Side-chain changes in an antibody Fv against a CZB domain-containing protein

The target, a CZB domain-containing protein from Neisseriales, had this sequence: MAKQTERTSRATSLRGFCEVAKVDHLLFKLRVYRVLFGLSKESADDFADHTACRLGKWYYEGEGQHYHDLPGYEQMNTPHLMLHQAVQDSLRLSQQGKRREALAAVRNMEKAGHAVLASLEKMAQAGELAATGK

The starting heavy and light variable domains were: VH: QVQLVQSGAEVKKPGASVKVSCKASGYNFTYYLTHWVRQAPGQRPEWMGWIQPLNGGTKYSQKFQDRVNLTRDTSASTVFMELINLRFEDTAIYYCIRNDDVNPWGQGTLVTVSS VL: EIVLTQSPLSLPVTLGQPASISCRSSQDLLFYDDYDALNWFQQRPGQSPRRLIYKASNRDSGVPDRFSGSGSGTDFTLRISRVEAEDIGVYYCMQSLQSPYTFGQGTRLEIK

Here is the predicted structure of the unmutated complex.
Amino acid sequence: MAKQTERTSRATSLRGFCEVAKVDHLLFKLRVYRVLFGLSKESADDFADHTACRLGKWYYEGEGQHYHDLPGYEQMNTPHLMLHQAVQDSLRLSQQGKRREALAAVRNMEKAGHAVLASLEKMAQAGELAATGK
Amino acid sequence: QVQLVQSGAEVKKPGASVKVSCKASGYNFTYYLTHWVRQAPGQRPEWMGWIQPLNGGTKYSQKFQDRVNLTRDTSASTVFMELINLRFEDTAIYYCIRNDDVNPWGQGTLVTVSS
Amino acid sequence: EIVLTQSPLSLPVTLGQPASISCRSSQDLLFYDDYDALNWFQQRPGQSPRRLIYKASNRDSGVPDRFSGSGSGTDFTLRISRVEAEDIGVYYCMQSLQSPYTFGQGTRLEIK
């Protein structure tokens, strides 16, 4: 009974974090688009790398380590890195006036972001399945 | 430019342990998981586990979790694989592999367990 | 644990002719609704494995276009359109959907 309650509580906490991380992803992308459209004075240096954002801190330093056995955890590592790299590339290339290359970086940002969302959802679902006993 | 250079071949007796090193270059070492895979003669490759060099976190295959230990030295861009209580069936080539882009593998380290 | 079953295990082939290798997975390899997490490796005699195909159908950098991958879900195929002498070796499928990552038994390609 206590172990089942603990498993259910962990699954709920994981789902909650994953939903927050998805929102963070959207807001992060919106910040990028605001810079690219000239609606923000931020530069590439104002954007955290993949270890310093909320998802990164959770993943590398925080509670995320408790979930490393779940499907989706490992698959998130590379797309998350690529997402932040594509953000850096899009902003720096845009600043250099290289519009076609900046747009290619934006497409990479969107692709990597989709993979991060997929990994988060897979991990949340896996945590929920484990809590139900199958 | 990605390069993984492993330590040299080892000959060990049953019951001993072995520690294989894997030095990374050409990429940011802390950004990627490093996997370990072994291949016994005539057998398929077998995944042993991974280490996250940034924080030292690990995941092990259930088959090996009681005998394998993965560590790293971030200042040397090096991961280590230790396998204890060696048996004859542990004779294999051990490879380190960067997560994501798995070409090239480390060159491999032959560990021979013989009495 | 996901089991991969290759067929055939031995594949003698004449130079210049096509070759096909099959891999069946004990469970669906679709990662979310994005891609199939199936990879193909080549291991030449005396060498470490080299990835040829990832995400079922994408060739790695430097892999000749005579190699192609196809399939989805649980059934996958590696094709070599015209076998060359350098293609001799063992071919493995490998799933990267979830740990423990697993390989097929291998298919030994040899010139008859």

The site was mostly helical. The heavy chain lay against target His50, Tyr60, His68, Tyr73 and Leu81, the light chain reached target Gln75 and the stretch around Ala118, and both chains met at target Glu74. Numbering runs sequentially along each chain, without an antibody scheme. All structures and binding outcomes here came from prediction, not measurement.

Round 1 made light Y32W/L97P, and the predicted effect on affinity was detrimental. Light Tyr32 in CDR-L1 had rested against target Ala118 and Glu121, while the backbone of light Leu97 in CDR-L3 had hydrogen-bonded to target Gln75. The variant could not be placed reliably. Tryptophan adds bulk and proline constrains the backbone, so either might have been responsible.

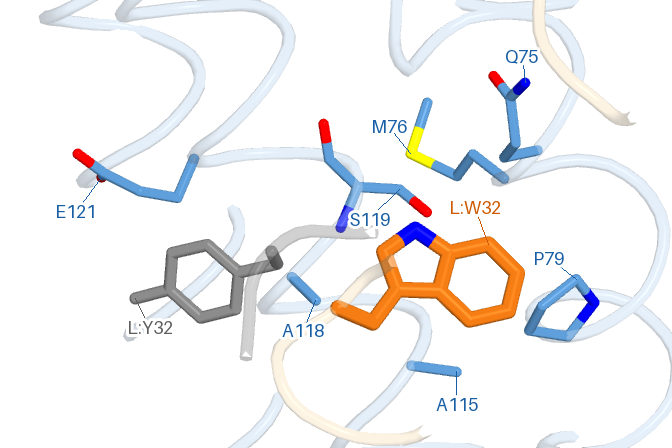
Light Y32W near target Ala118 and Glu121, overlaid on the earlier pose, with the old side chain gray, the new one orange and target residues blue. Each close-up shows one of several predicted models, with close polar atoms joined by dashes; the description keeps to bonds found in a majority of the models.

Round 2 modeled heavy W50N/N55F, which appeared to impair binding. In CDR-H2, heavy Trp50 had covered target His68, Tyr73 and Glu74 and hydrogen-bonded to the glutamate, and heavy Asn55 had bonded to the backbone of target Tyr60. No dependable pose emerged. Losing either the broad ring or the polar amide could have mattered.

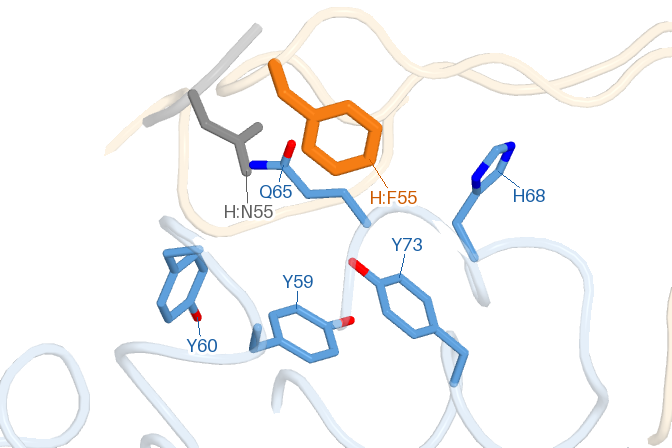
Heavy N55F with target Tyr59, Tyr60 and Gln65.

With heavy N55L alone, in round 3, binding was likely to be poorer. The pose was again uncertain, but leucine, like phenylalanine, has no side-chain group that can hydrogen-bond to the target Tyr60 backbone. This suggested that the position needed its polar amide.

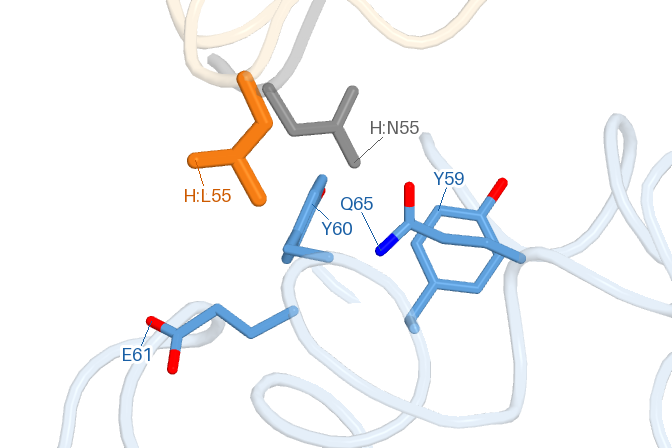
Heavy N55L overlaid on the earlier pose, beside target Tyr60 and Gln65.

In round 4, heavy N99D had a beneficial predicted effect on affinity. This CDR-H3 asparagine had only grazed target Glu74, Asn77 and Thr78, whereas the aspartate made a backbone hydrogen bond with Thr78. Light Asp33 also gained a bond to target His114, although heavy Trp50 left target His68 and heavy Leu54 left target Thr51. Because the new bond at heavy 99 involved backbone, the benefit may have come from a reseated loop more than from the charge itself. This became the working design.

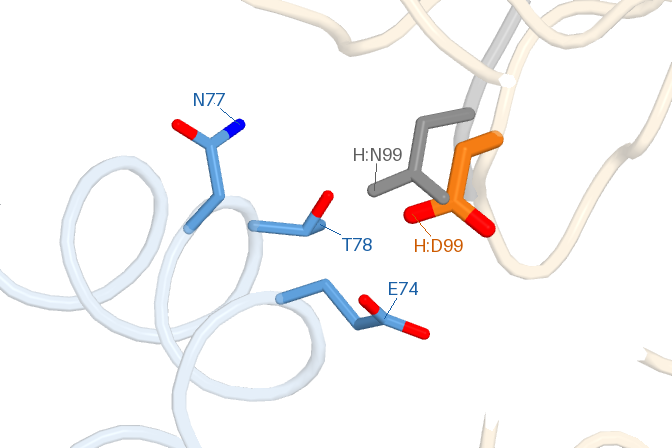
Heavy N99D with target Glu74, Asn77 and Thr78.

Round 5 modeled heavy Y31S, and it appeared to weaken binding. Heavy Tyr31 in CDR-H1 had leaned on target His50 and Leu81 and made a backbone hydrogen bond with target Asn77. Serine offers far less surface, a plausible cause, although the variant's placement was too uncertain to show it.

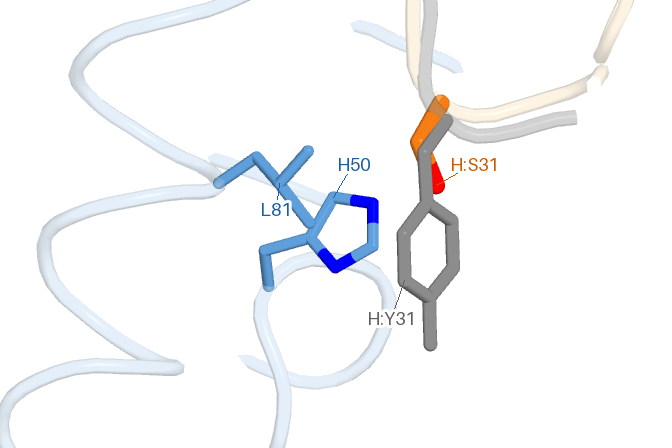
Heavy Y31S with target His50 and Leu81.

Given heavy D99N/light D33G in round 6, binding was expected to be poorer. The pair replaced the residues bonded to target Thr78 and His114, and no convincing complex formed. Reversing round 4 could have been enough, so the glycine's share remained unknown.

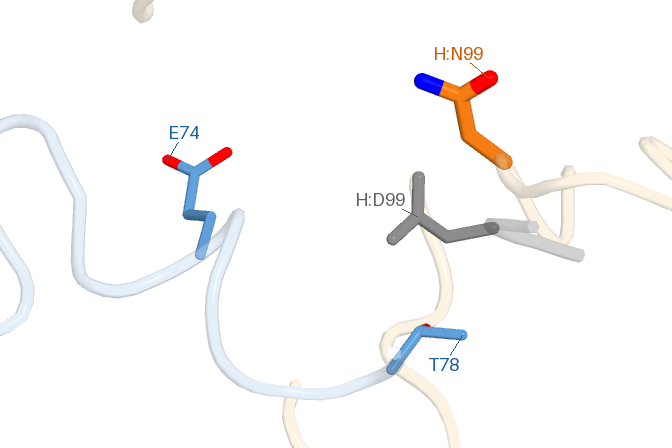
Heavy D99N with target Glu74 and Thr78.

In round 7, light Y101G had a strongly detrimental predicted effect on affinity. This CDR-L3 tyrosine had hydrogen-bonded to target Glu74, and without it the binder found no reliable position. Glycine removed both the hydroxyl and a ring that may have supported the surrounding loops.

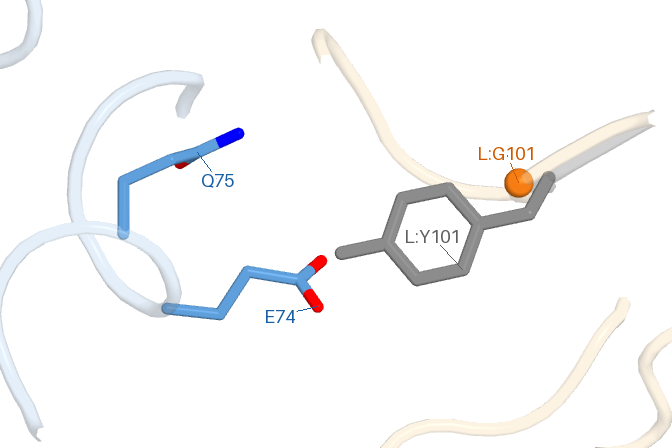
Light Y101G with target Glu74 and Gln75.

Round 8 modeled heavy G57L, which appeared to enhance binding greatly. The CDR-H2 glycine had made no lasting contact, but leucine nestled against target Gln65, His68 and Tyr73. A branched hydrocarbon suits such ring faces, and filling that space apparently outweighed the hydrogen bonds lost from heavy Trp50 to target Glu74 and from heavy Gln52 to target Asn77. Leu57 joined the working design.

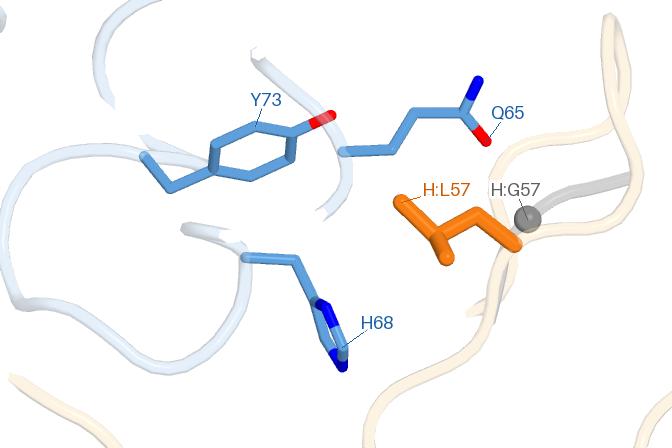
Heavy G57L with target Gln65, His68 and Tyr73.

With light D36W/Y101W in round 9, binding was likely to be better. Neither tryptophan touched the target consistently. Light Asp36 in CDR-L1 had not done so either, while light Tyr101 had been bonded to target Glu74. Heavy Trp50 and Gln52 recovered their hydrogen bonds and Trp50 returned to target His68, while light Phe31 and Tyr32 left target Gly72 and Glu121. The gain seemed indirect and could not be assigned to either substitution. Together with round 7, it suggested that bulk at light 101 mattered more than the hydroxyl. Both tryptophans were kept.

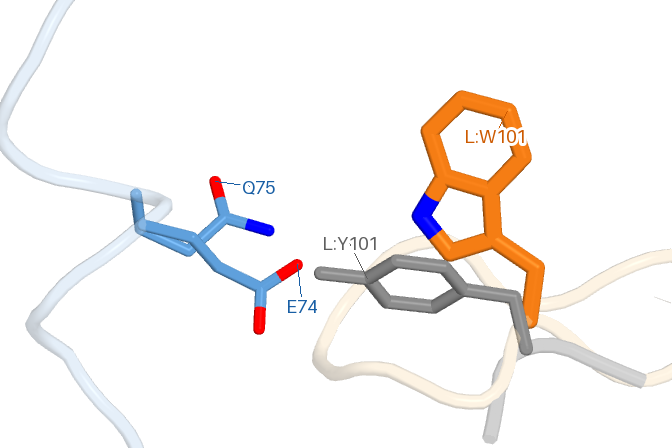
Light Y101W with target Glu74 and Gln75.

Round 10 tried heavy Y31S on this newer background, with a detrimental predicted effect on affinity. Serine kept the backbone bond with target Asn77 and still touched target Leu81, but no longer met target His50. That pointed to the reach of the tyrosine ring as the missing feature.

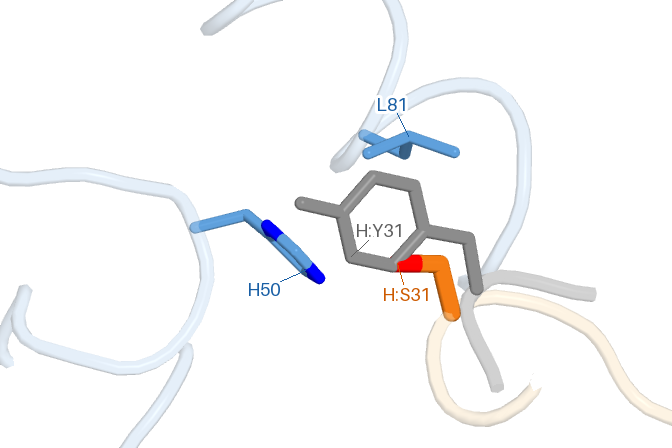
Heavy Y31S beside target His50 and Leu81.

Round 11 modeled heavy Y31S/D101E, which appeared to impair binding. Serine again lost target His50. In CDR-H3, heavy Asp101 had lacked a stable contact, and the longer glutamate only brushed target Thr78 and Met82, evidently too little to compensate.

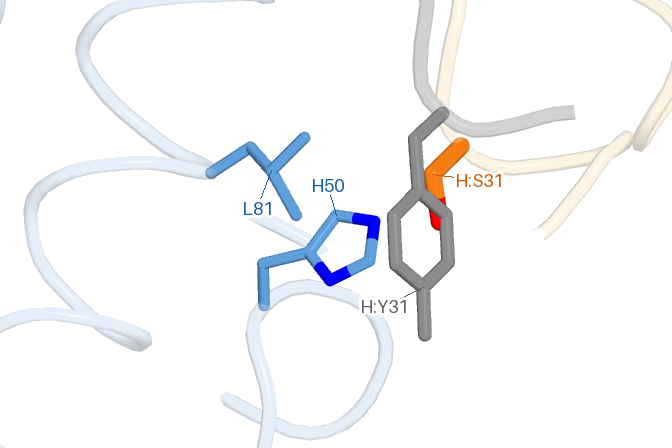
Heavy Y31S, from the double substitution, with target His50 and Leu81.

With heavy L33R/light L97E in round 12, binding was likely to be poorer. Heavy Leu33 in CDR-H1 had lain against target Glu74 and Asn77. Arginine left Asn77 and bonded to the backbone of Glu74 instead of pairing with its charge. Light Glu97 kept the backbone bond to target Gln75 and added a salt bridge to target Lys122. Heavy Lys59 gained a salt bridge to target Asp69, among other new CDR-H2 contacts, but heavy Trp50 came away from target His68 and Tyr73, and heavy Gln52 lost its bond to target Asn77. Exposed ion pairs compete with water and may not have repaid those losses.

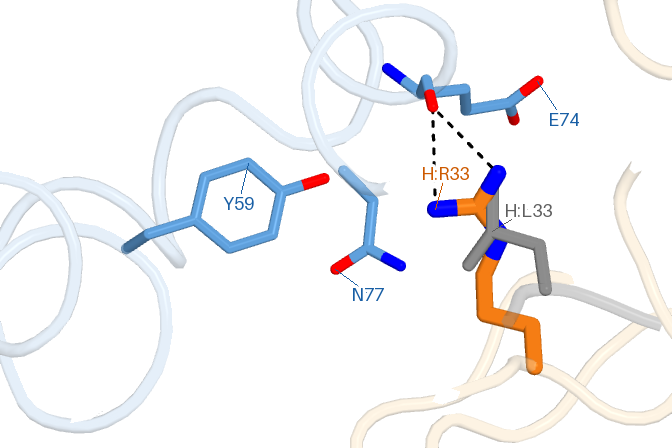
Heavy L33R with target Tyr59, Glu74 and Asn77.

In round 13, heavy L54Y/V102D had a beneficial predicted effect on affinity. Heavy Leu54 in CDR-H2 had touched only target Tyr60. Tyrosine spanned target Thr51, Tyr60 and Glu61 and hydrogen-bonded to Glu61, fitting a patch that was part aromatic and part polar. Heavy 102 in CDR-H3 made no regular contact as valine or aspartate. The tyrosine was the likelier contributor, though it was not introduced alone, and both entered the working design.

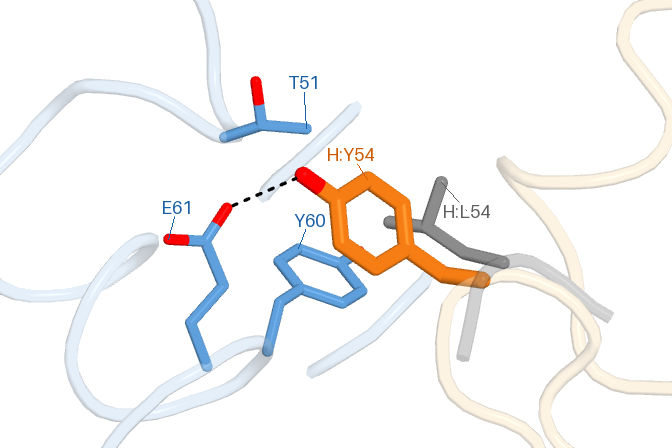
Heavy L54Y with target Thr51, Tyr60 and Glu61.

Round 14 modeled heavy Y54K/light D33G, which appeared to weaken binding. Lysine retained only the contact with target Tyr60 and formed no salt bridge with Glu61. Glycine gave up the hydrogen bond and close contact with target His114, and light Tyr32 slid from His114 toward target Ala118 and Ser119. Heavy Leu33 also left target Asn77. Either substitution could have accounted for the decline.

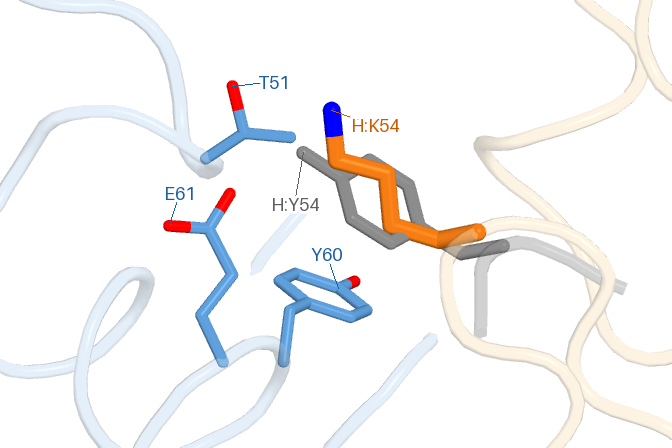
Heavy Y54K with target Thr51, Tyr60 and Glu61.

With heavy Y54D in round 15, binding was likely to be much poorer. Aspartate hydrogen-bonded to target His50 but abandoned Thr51, Tyr60 and Glu61. Heavy Trp50 also stopped resting on target Glu74, and light Phe31 left target Ala115. A short acid probably could not cover the patch and may have been repelled by Glu61.

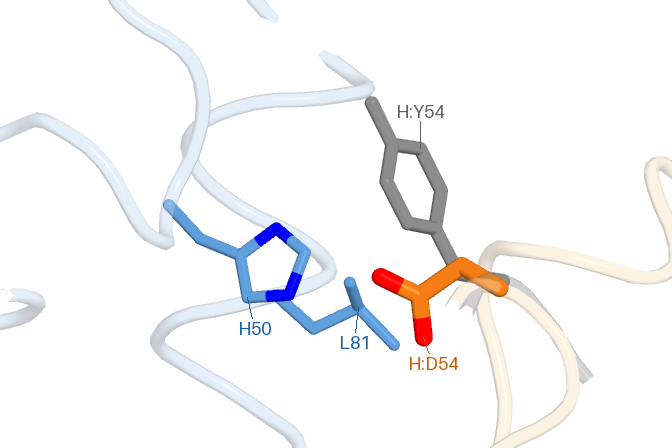
Heavy Y54D with target His50 and Leu81, the previous binder overlaid on the new pose.

The best design overall came from round 13 and carried heavy L54Y/G57L/N99D/V102D and light D36W/Y101W. It had a confidently modeled interface and was predicted to bind far better than the start. Its sequences were: VH: QVQLVQSGAEVKKPGASVKVSCKASGYNFTYYLTHWVRQAPGQRPEWMGWIQPYNGLTKYSQKFQDRVNLTRDTSASTVFMELINLRFEDTAIYYCIRDDDDNPWGQGTLVTVSS VL: EIVLTQSPLSLPVTLGQPASISCRSSQDLLFYDDYWALNWFQQRPGQSPRRLIYKASNRDSGVPDRFSGSGSGTDFTLRISRVEAEDIGVYYCMQSLQSPWTFGQGTRLEIK

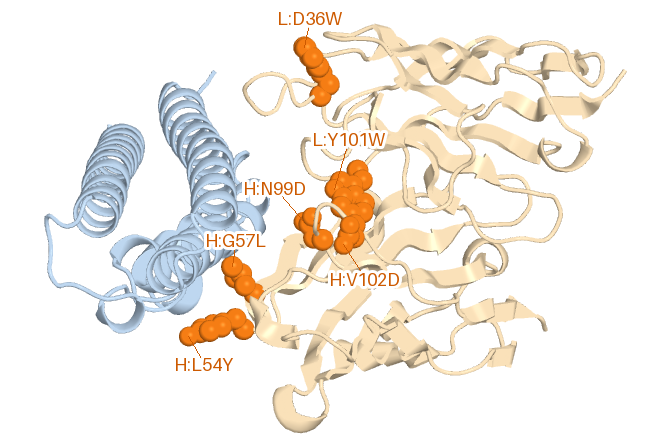
The final complex, with the target pale blue, the binder pale orange and side chains that differ from the start as orange spheres.

For this target, the predictions favored a CDR-H2 that covered the aromatic surface: leucine at heavy 57 against target Gln65, His68 and Tyr73, and tyrosine at heavy 54 across target Thr51, Tyr60 and Glu61, with asparagine between them at heavy 55 to bond to the Tyr60 backbone. They also favored tyrosine at heavy 31 reaching target His50 and Leu81, aspartate at heavy 99 beside target Thr78, and a large aromatic at light 101. Target Glu74 stayed central, held by heavy Trp50, heavy Lys59 and light Ser99, while light Phe31, Tyr32 and Asp33 engaged target His114 and Ala115, though none of these binder residues was varied alone. The predictions disfavored shrinking the anchoring aromatics, making heavy 55 hydrophobic, putting charge at heavy 54, and adding salt bridges at the expense of close packing.